Mutating a nanobody against a RelE/ParE family toxin

The starting design was a nanobody (VHH) that sat against helices and an adjoining strand of its target, a type II toxin-antitoxin system RelE/ParE family toxin from Hyphomicrobiales. All structures and binding effects described here were computed, and none was measured experimentally.

Target sequence: MPTRVEWHPGAFADLEELDPTVRQRVTDAVGRLRFLDDPKQRLLPYVETLKGYWKLRVGDYRVVCQLKRDAQGQLIVVINVVHRGEAYRSRSVRTIQRRSED

Starting nanobody: QVQLQESGGGLVQAGGSLRLSCAASGSTFRIKYMGWYRQAPGKQRELVAVILRDWIKYADSVKGRFTISRDNAKNTVYLQMDSLRPEDTAVYYCNAELLTIKSTEYWGQGTQVTVSS

The two are predicted to dock like this:
């Protein structure tokens, strides 16, 4: 069975605010992760203040996520969708950390 | 709020062909992808094929023999199954996922495909 994907409500709101073309590219790229043998084929780890989080690159955007495992298997939780270079800004780091605790 | 209806299953001899259809109805505008799974007696349900817009993935066991396609105007996905083998015998299930905060999947009732020697 494919990997499951869930969205934090804030990340889903971020997705809906994107330009429709960018939103489609982001949702398509996230959707394809489910069917990879290993999502780490496309996911890259963050370091430093975002250590423990992963990114999926989609054009000029980054999908910030966590990799989890539960009773049903592997789960990807989308935490934030940000423009490249914005993830390490203090506000973005606080948002990512807060959402991961939800 | 999405209903999936499979059709096109049946009995066929090895080497033959079948075409499965899955029509989606209800609140279909949020469907992200559609796909086919199968389950043989005593086995786990396995992915056969999935289509997400222009992106397609097949199980290795069916590559080159099965073709998935989609008619967006009809919200229908098809599975053309050629060069069928007895090991393709299974119940075939249509699946659709909506773009939602929680992963929300819908399944059809299944259609039996039986491939005789």
């Amino acid at each position: 069975m494919p990997t499951r994907v869930e969205w934090h409500p804030g990340a889903f709101a971020d997705l809906e605010e994107l330009d429709p073309t960018v939103r489609q590219r982001v949702t398509d790229a996230v959707g394809r992760l489910r069917f990879l043998d290993d999502p780490k084929q496309r996911l890259l780890p963050y370091v430093e203040t975002l250590k423990g989080y992963w990114k999926l690159r989609v054009g000029d955007y980054r999908v910030v996520c966590q990799l989890k495992r539960d009773a049903q298997g592997q789960l990807i939780v989308v935490i934030n969708v940000v423009h490249r270079g914005e993830a390490y800004r203090s506000r973005s780091v606080r948002t990512i950390q807060r959402r991961s605790e939800d | 709020q999405v209903q999936l209806q499979e059709s096109g299953g049946g009995l066929v001899q090895a080497g033959g062909s079948l075409r499965l259809s899955c029509a989606a109805s209800g609140s279909t505008f949020r469907i992200k992808y559609m796909g086919w799974y199968r389950q043989a007696p005593g086995k786990q349900r396995e992915l056969v094929a999935v289509i997400l817009r222009d992106w397609i993935k097949y199980a290795d066991s069916v590559k080159g023999r099965f073709t998935i396609s989609r008619d967006n105007a009809k919200n229908t996905v098809y599975l053309q199954m050629d060069s069928l083998r007895p090991e393709d015998t299974a119940v075939y299930y249509c699946n659709a996922e909506l773009l939602t905060i929680k992963s929300t999947e819908y399944w059809g009732q299944g259609t039996q495909v039986t491939v005789s020697s």

Residues are numbered sequentially along each chain, not by an antibody scheme. The nanobody's Y33, L47, V50, W55 and K57 surrounded target F35, while its Y33, E97 and E105 made polar contacts with target R34. In CDR2, L52 and R53 met the target helix around D28. In CDR3, L99 and I101 lay against target F12, and I101 formed a backbone hydrogen bond with target W7. Framework residues Y37 and W107 covered the target's N-terminus.

1. V50Y with E97D was predicted to bind far worse than the starting design. V50 had rested against target F35, and E97 had formed a salt bridge with target R34. The variant could not be placed reliably, so crowding by tyrosine and the shorter reach of aspartate were only possible explanations.

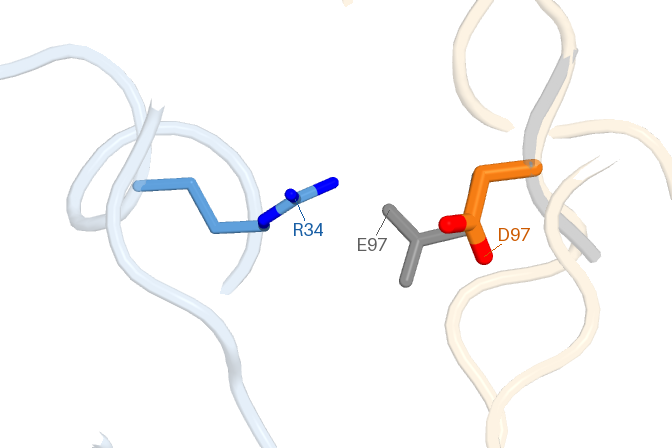
E97D beside target R34, with the variant laid onto the earlier pose, the old side chain in gray, the new one in orange and the target in blue. Here and below, any dashes link polar atoms that lie close in one sampled model; the text counts only contacts that most of the models share.

2. K57P with L99D was strongly disfavored by the calculation. No dependable binding position emerged. Proline could not reproduce the lysine's bonds to target D37 and the F35 backbone, and aspartate put a charge where leucine had met target F12, L15 and T27. Either could have been responsible.

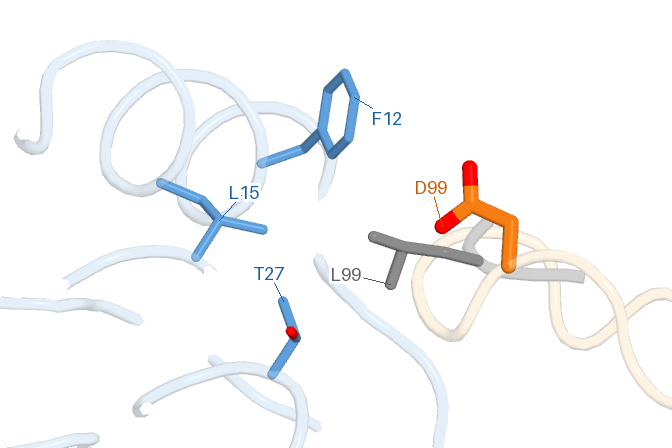
L99D with target F12, L15 and T27.

3. L52H with K57F left predicted affinity about the same, and the starting design was retained. H52 left target G31 and hydrogen-bonded to target R32, while F57 gave up the lysine's polar bonds and lay against target F35 and L36. The nanobody shifted as a whole, and gains and losses may have canceled.

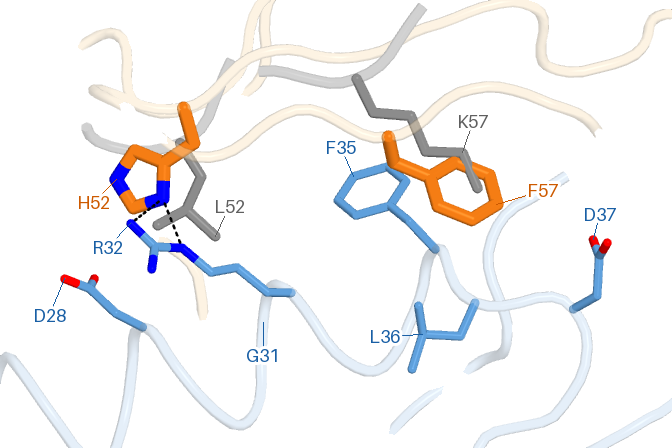
K57F and L52H among target D28, G31, R32, F35, L36 and D37.

4. I101W made no appreciable difference to predicted binding and was not kept. Tryptophan preserved the backbone bond to target W7 and the contacts with target P9 and F12, although nanobody K102 lost its packing against target E6. The larger ring found no new partner.

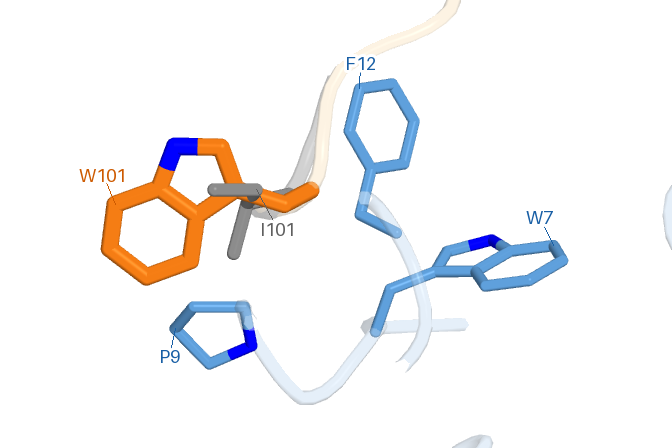
I101W near target W7, P9 and F12.

5. V50L with T100D was predicted to destabilize the complex greatly. The variant's placement was too uncertain to assign contacts. V50 had sat directly against target F35, whereas T100 had only grazed target W7 and F12, which made the larger leucine the likelier cause.

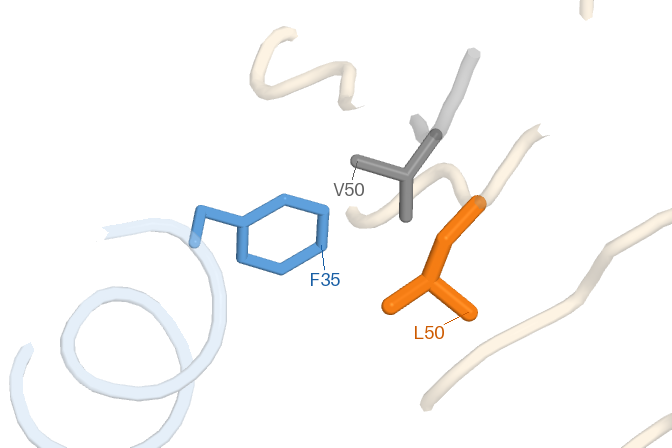
V50L next to target F35.

6. With L52I and T100D, predicted affinity rose, and this became the best design so far. I52 kept the leucine's contacts with target D28 and G31 and also reached R32 and F35, suggesting that its branching fitted the helix better. D100 stayed peripheral, while nanobody S103 gained a hydrogen bond to the target V5 backbone and L99 lost touch with target T27. Neither mutation was tested alone, but the result cast further suspicion on V50L in step 5.

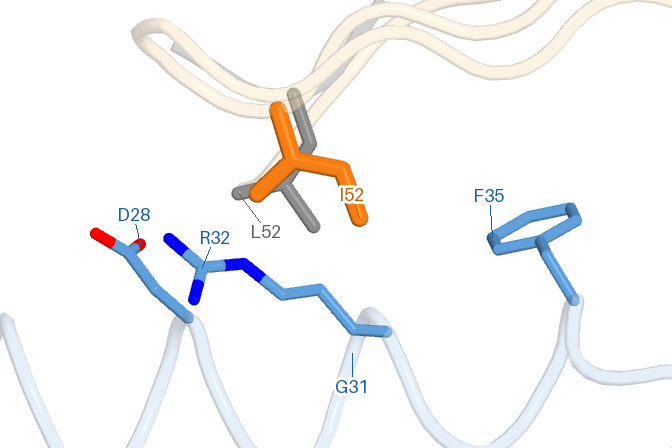
L52I with target D28, G31, R32 and F35.

7. D100K with I101Y was predicted to bind worse than the best design so far. Both positions kept their contacts, with Y101 against target W7, P9 and F12. Further along CDR3, however, K102 lost its salt bridge to target E6 and S103 its bond to target V5. The charge reversal or the added ring may have disturbed the loop.

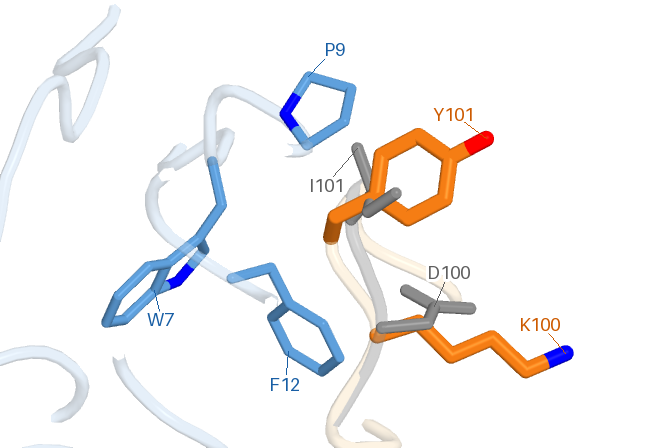
I101Y and D100K beside target W7, P9 and F12.

8. The calculation disfavored R53Q with L99V. Glutamine lost the arginine's salt bridge to target D28 and hardly reached target Q24. V99 still met target F12 and added T27. The cost could have come from the missing charge or from having a smaller hydrophobic side chain at position 99.

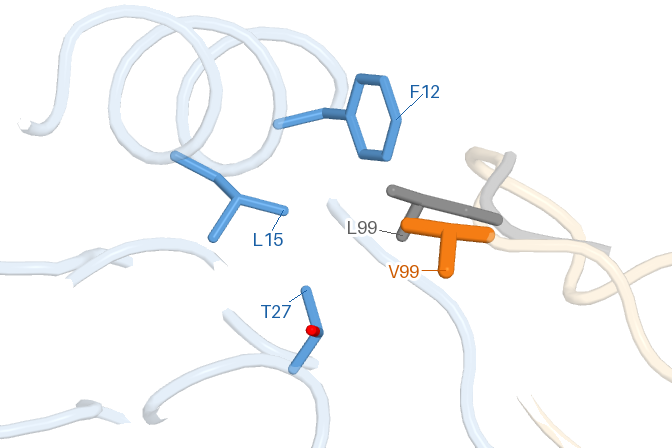
L99V with target F12, L15 and T27.

9. R53S was predicted to bind about equally well and was not carried forward. Serine replaced the arginine's packing and salt bridge with a hydrogen bond to target D28. A short polar contact apparently sufficed, so lost charge alone was an unlikely explanation for step 8.

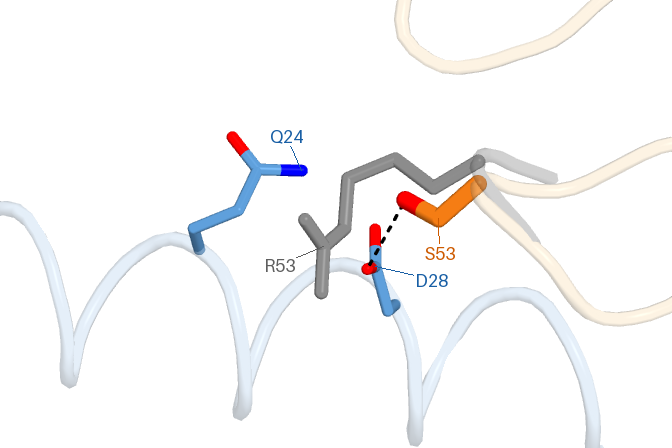
R53S near target Q24 and D28.

10. Y33V with I101P was predicted to stabilize the complex, and both mutations were kept. V33 gave up the tyrosine's hydrogen bond to target R34 but stayed against F35. P101 packed less widely than isoleucine, yet retained target F12 and the backbone bond to target W7, which proline can accept through its carbonyl. Nanobody L99 also regained target T27. Proline may have stiffened CDR3 in a suitable shape, though its effect could not be separated from that of Y33V.

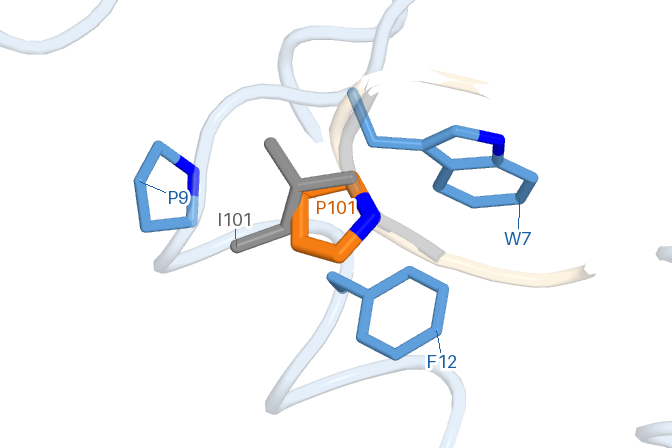
I101P with target W7, P9 and F12.

11. Predicted affinity fell sharply with V50H. Histidine still touched target F35, and nanobody R53 even gained a hydrogen bond to target Q24, so the contacts alone did not explain the fall. A larger, polar ring probably fitted poorly in the hydrophobic space that valine had filled.

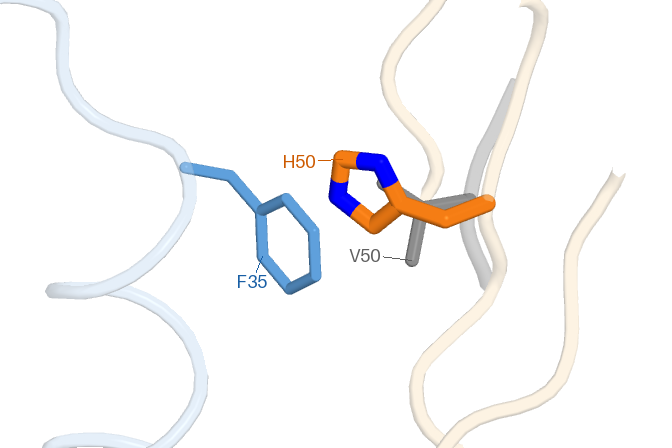
V50H beside target F35.

12. D54Y with D100L was predicted to bind worse. D54 had only brushed target R32, Y54 found no lasting partner, and L100 remained at the margin. As in step 7, replacing D100 coincided with loss of the bonds from nanobody K102 and S103 to target E6 and V5, hinting that aspartate supported the loop indirectly.

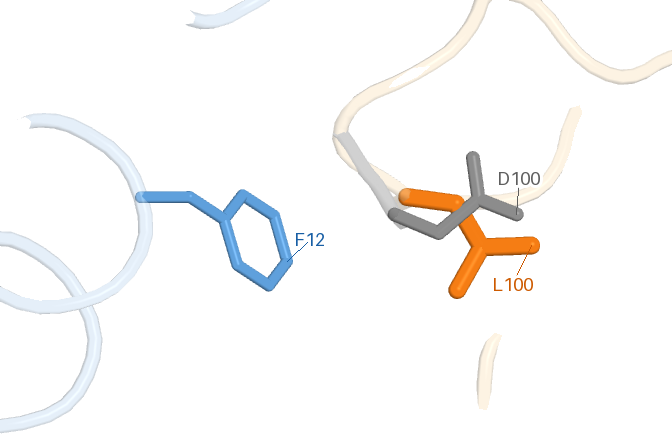
D100L near target F12.

13. K32Q was roughly neutral in the calculation, and lysine was retained. K32 had hydrogen-bonded to target T27 and paired with target D28. Glutamine bonded to the T27 backbone instead, and nanobody I52 lost contact with target D28. As at position 53, a hydrogen bond seemed able to stand in for a salt bridge.

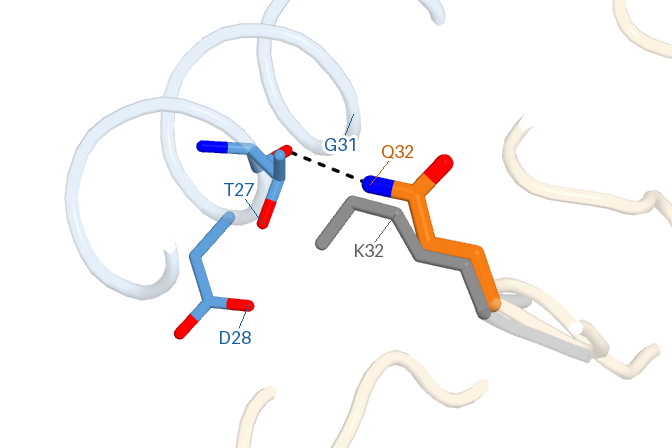
K32Q with target T27, D28 and G31.

14. E97D on its own was predicted to bind far worse. Aspartate kept the salt bridge to target R34 but no longer packed against that residue. Elsewhere, nanobody K57 lost its bond to the target F35 backbone and K32 its packing with target T27. Nonpolar contact with the arginine may have mattered more than charge pairing.

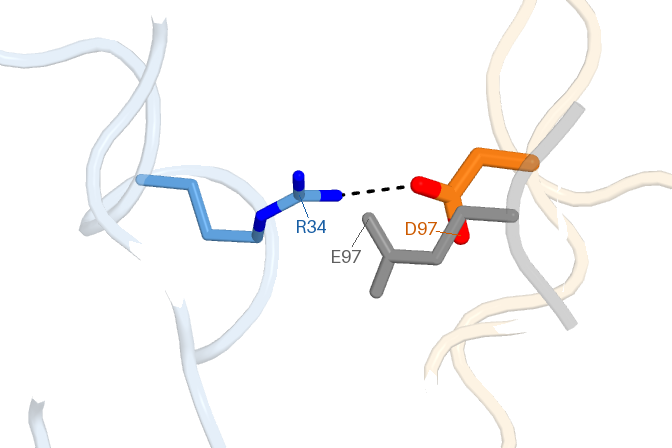
E97D next to target R34.

15. E97V was favored by the calculation and joined the best design so far. Valine gave up the salt bridge but still lay against target R34, the reverse of aspartate. With nanobody E105 already pairing with that arginine, a nonpolar residue at position 97 may have preserved the useful contact without the cost of burying a carboxylate.

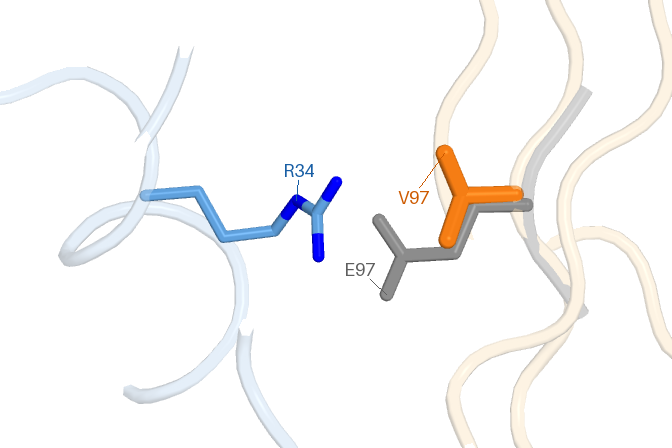
E97V next to target R34.

16. V50M with R53Y was predicted to destabilize the complex severely. M50 still met target F35, but Y53 lost the salt bridge to target D28 and only skimmed the helix. A new salt bridge from nanobody D54 to target R32 did not compensate. Extra bulk at position 50 was again a plausible contributor.

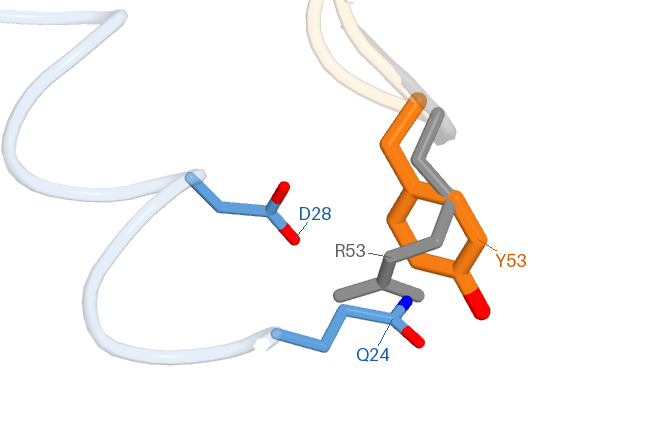
R53Y with target Q24 and D28.

17. Predicted affinity fell with V50L and W55G. Glycine removed the ring that had covered target R32 and F35. L50 kept touching target F35, but nanobody V33 and L47 drew away from it, suggesting that the mutations together had loosened the hydrophobic cluster.

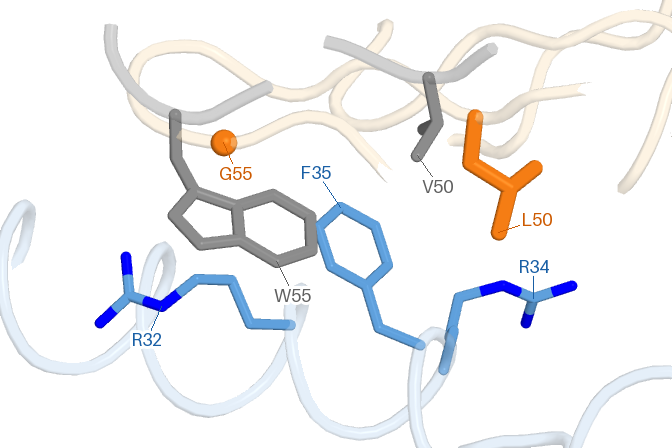
V50L and W55G among target R32, R34 and F35.

18. V50N with R53G was disfavored by the calculation. Asparagine stayed against target F35 but offered a polar amide to a nonpolar ring. Glycine lost the contact with target Q24 and the salt bridge to D28, with no replacement bond like that of serine. Both mutations may have contributed.

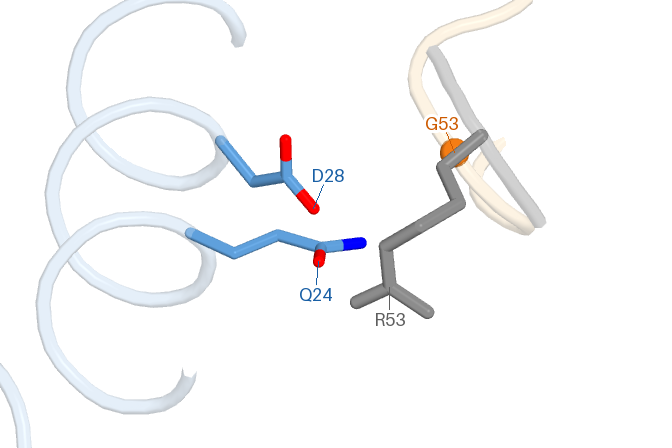
R53G near target Q24 and D28.

19. I52T with D100T was predicted to bind much worse. Isoleucine had spanned target D28, G31, R32 and F35, whereas T52 held no consistent contact, and nanobody K32 also came away from target T27 and D28. Position 100 remained peripheral. The contacts pointed toward the smaller, more polar residue at 52, though an indirect cost of losing D100 was also possible.

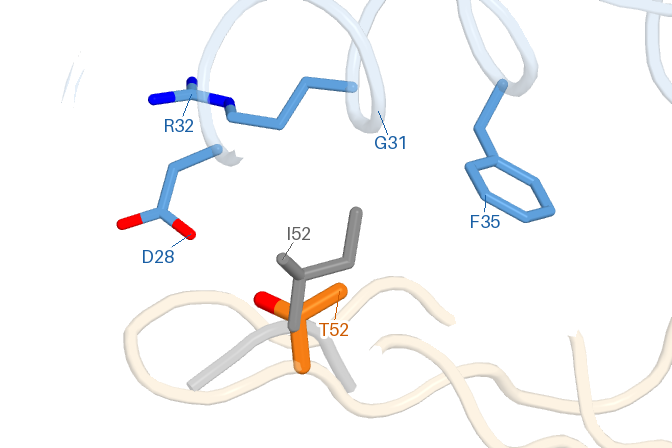
I52T with target D28, G31, R32 and F35.

The best design overall came from step 15. It carried Y33V, L52I, E97V, T100D and I101P, had a confidently modelled interface, and was predicted to bind far better than the starting design.

Final nanobody: QVQLQESGGGLVQAGGSLRLSCAASGSTFRIKVMGWYRQAPGKQRELVAVIIRDWIKYADSVKGRFTISRDNAKNTVYLQMDSLRPEDTAVYYCNAVLLDPKSTEYWGQGTQVTVSS

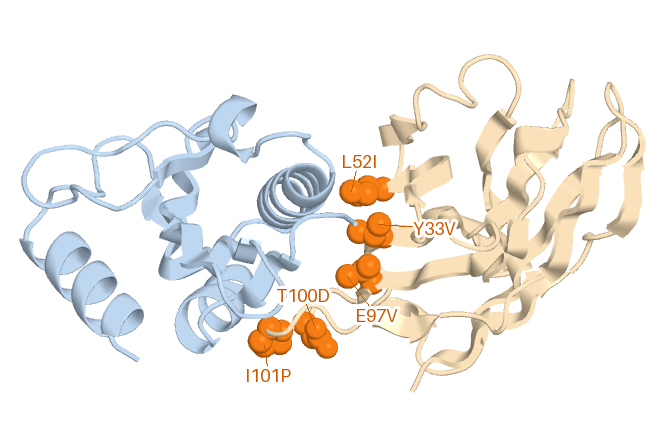
The final complex, with the target in pale blue, the nanobody in pale orange and the side chains that differ from the start as orange spheres.

Against this target, the predictions favored a close hydrophobic fit around target F35, supplied by nanobody V33, L47, V50, I52 and W55, with K57 alongside. Position 50 appeared to need a small nonpolar side chain, since every variant that replaced valine was disfavored, although only histidine was tested alone. Isoleucine at 52 gave the broadest contact with the helix. Beside target R34, the calculation preferred valine at 97, with E105 providing the salt bridge.

In CDR3, the favored arrangement placed L99 and P101 against target F12, kept the backbone bond to target W7, and linked K102 and S103 to the target strand, possibly helped by D100. Near target T27 and D28, nanobody positions 32 and 53 accepted either a positive charge or a neutral side chain that made a hydrogen bond. The predictions argued against aspartate at 97 and larger or polar residues at 50, and showed no benefit from aromatic bulk at 101. Less certainly, because the mutations came in pairs, they also argued against threonine at 52, glycine at 55 and a negative charge at 99.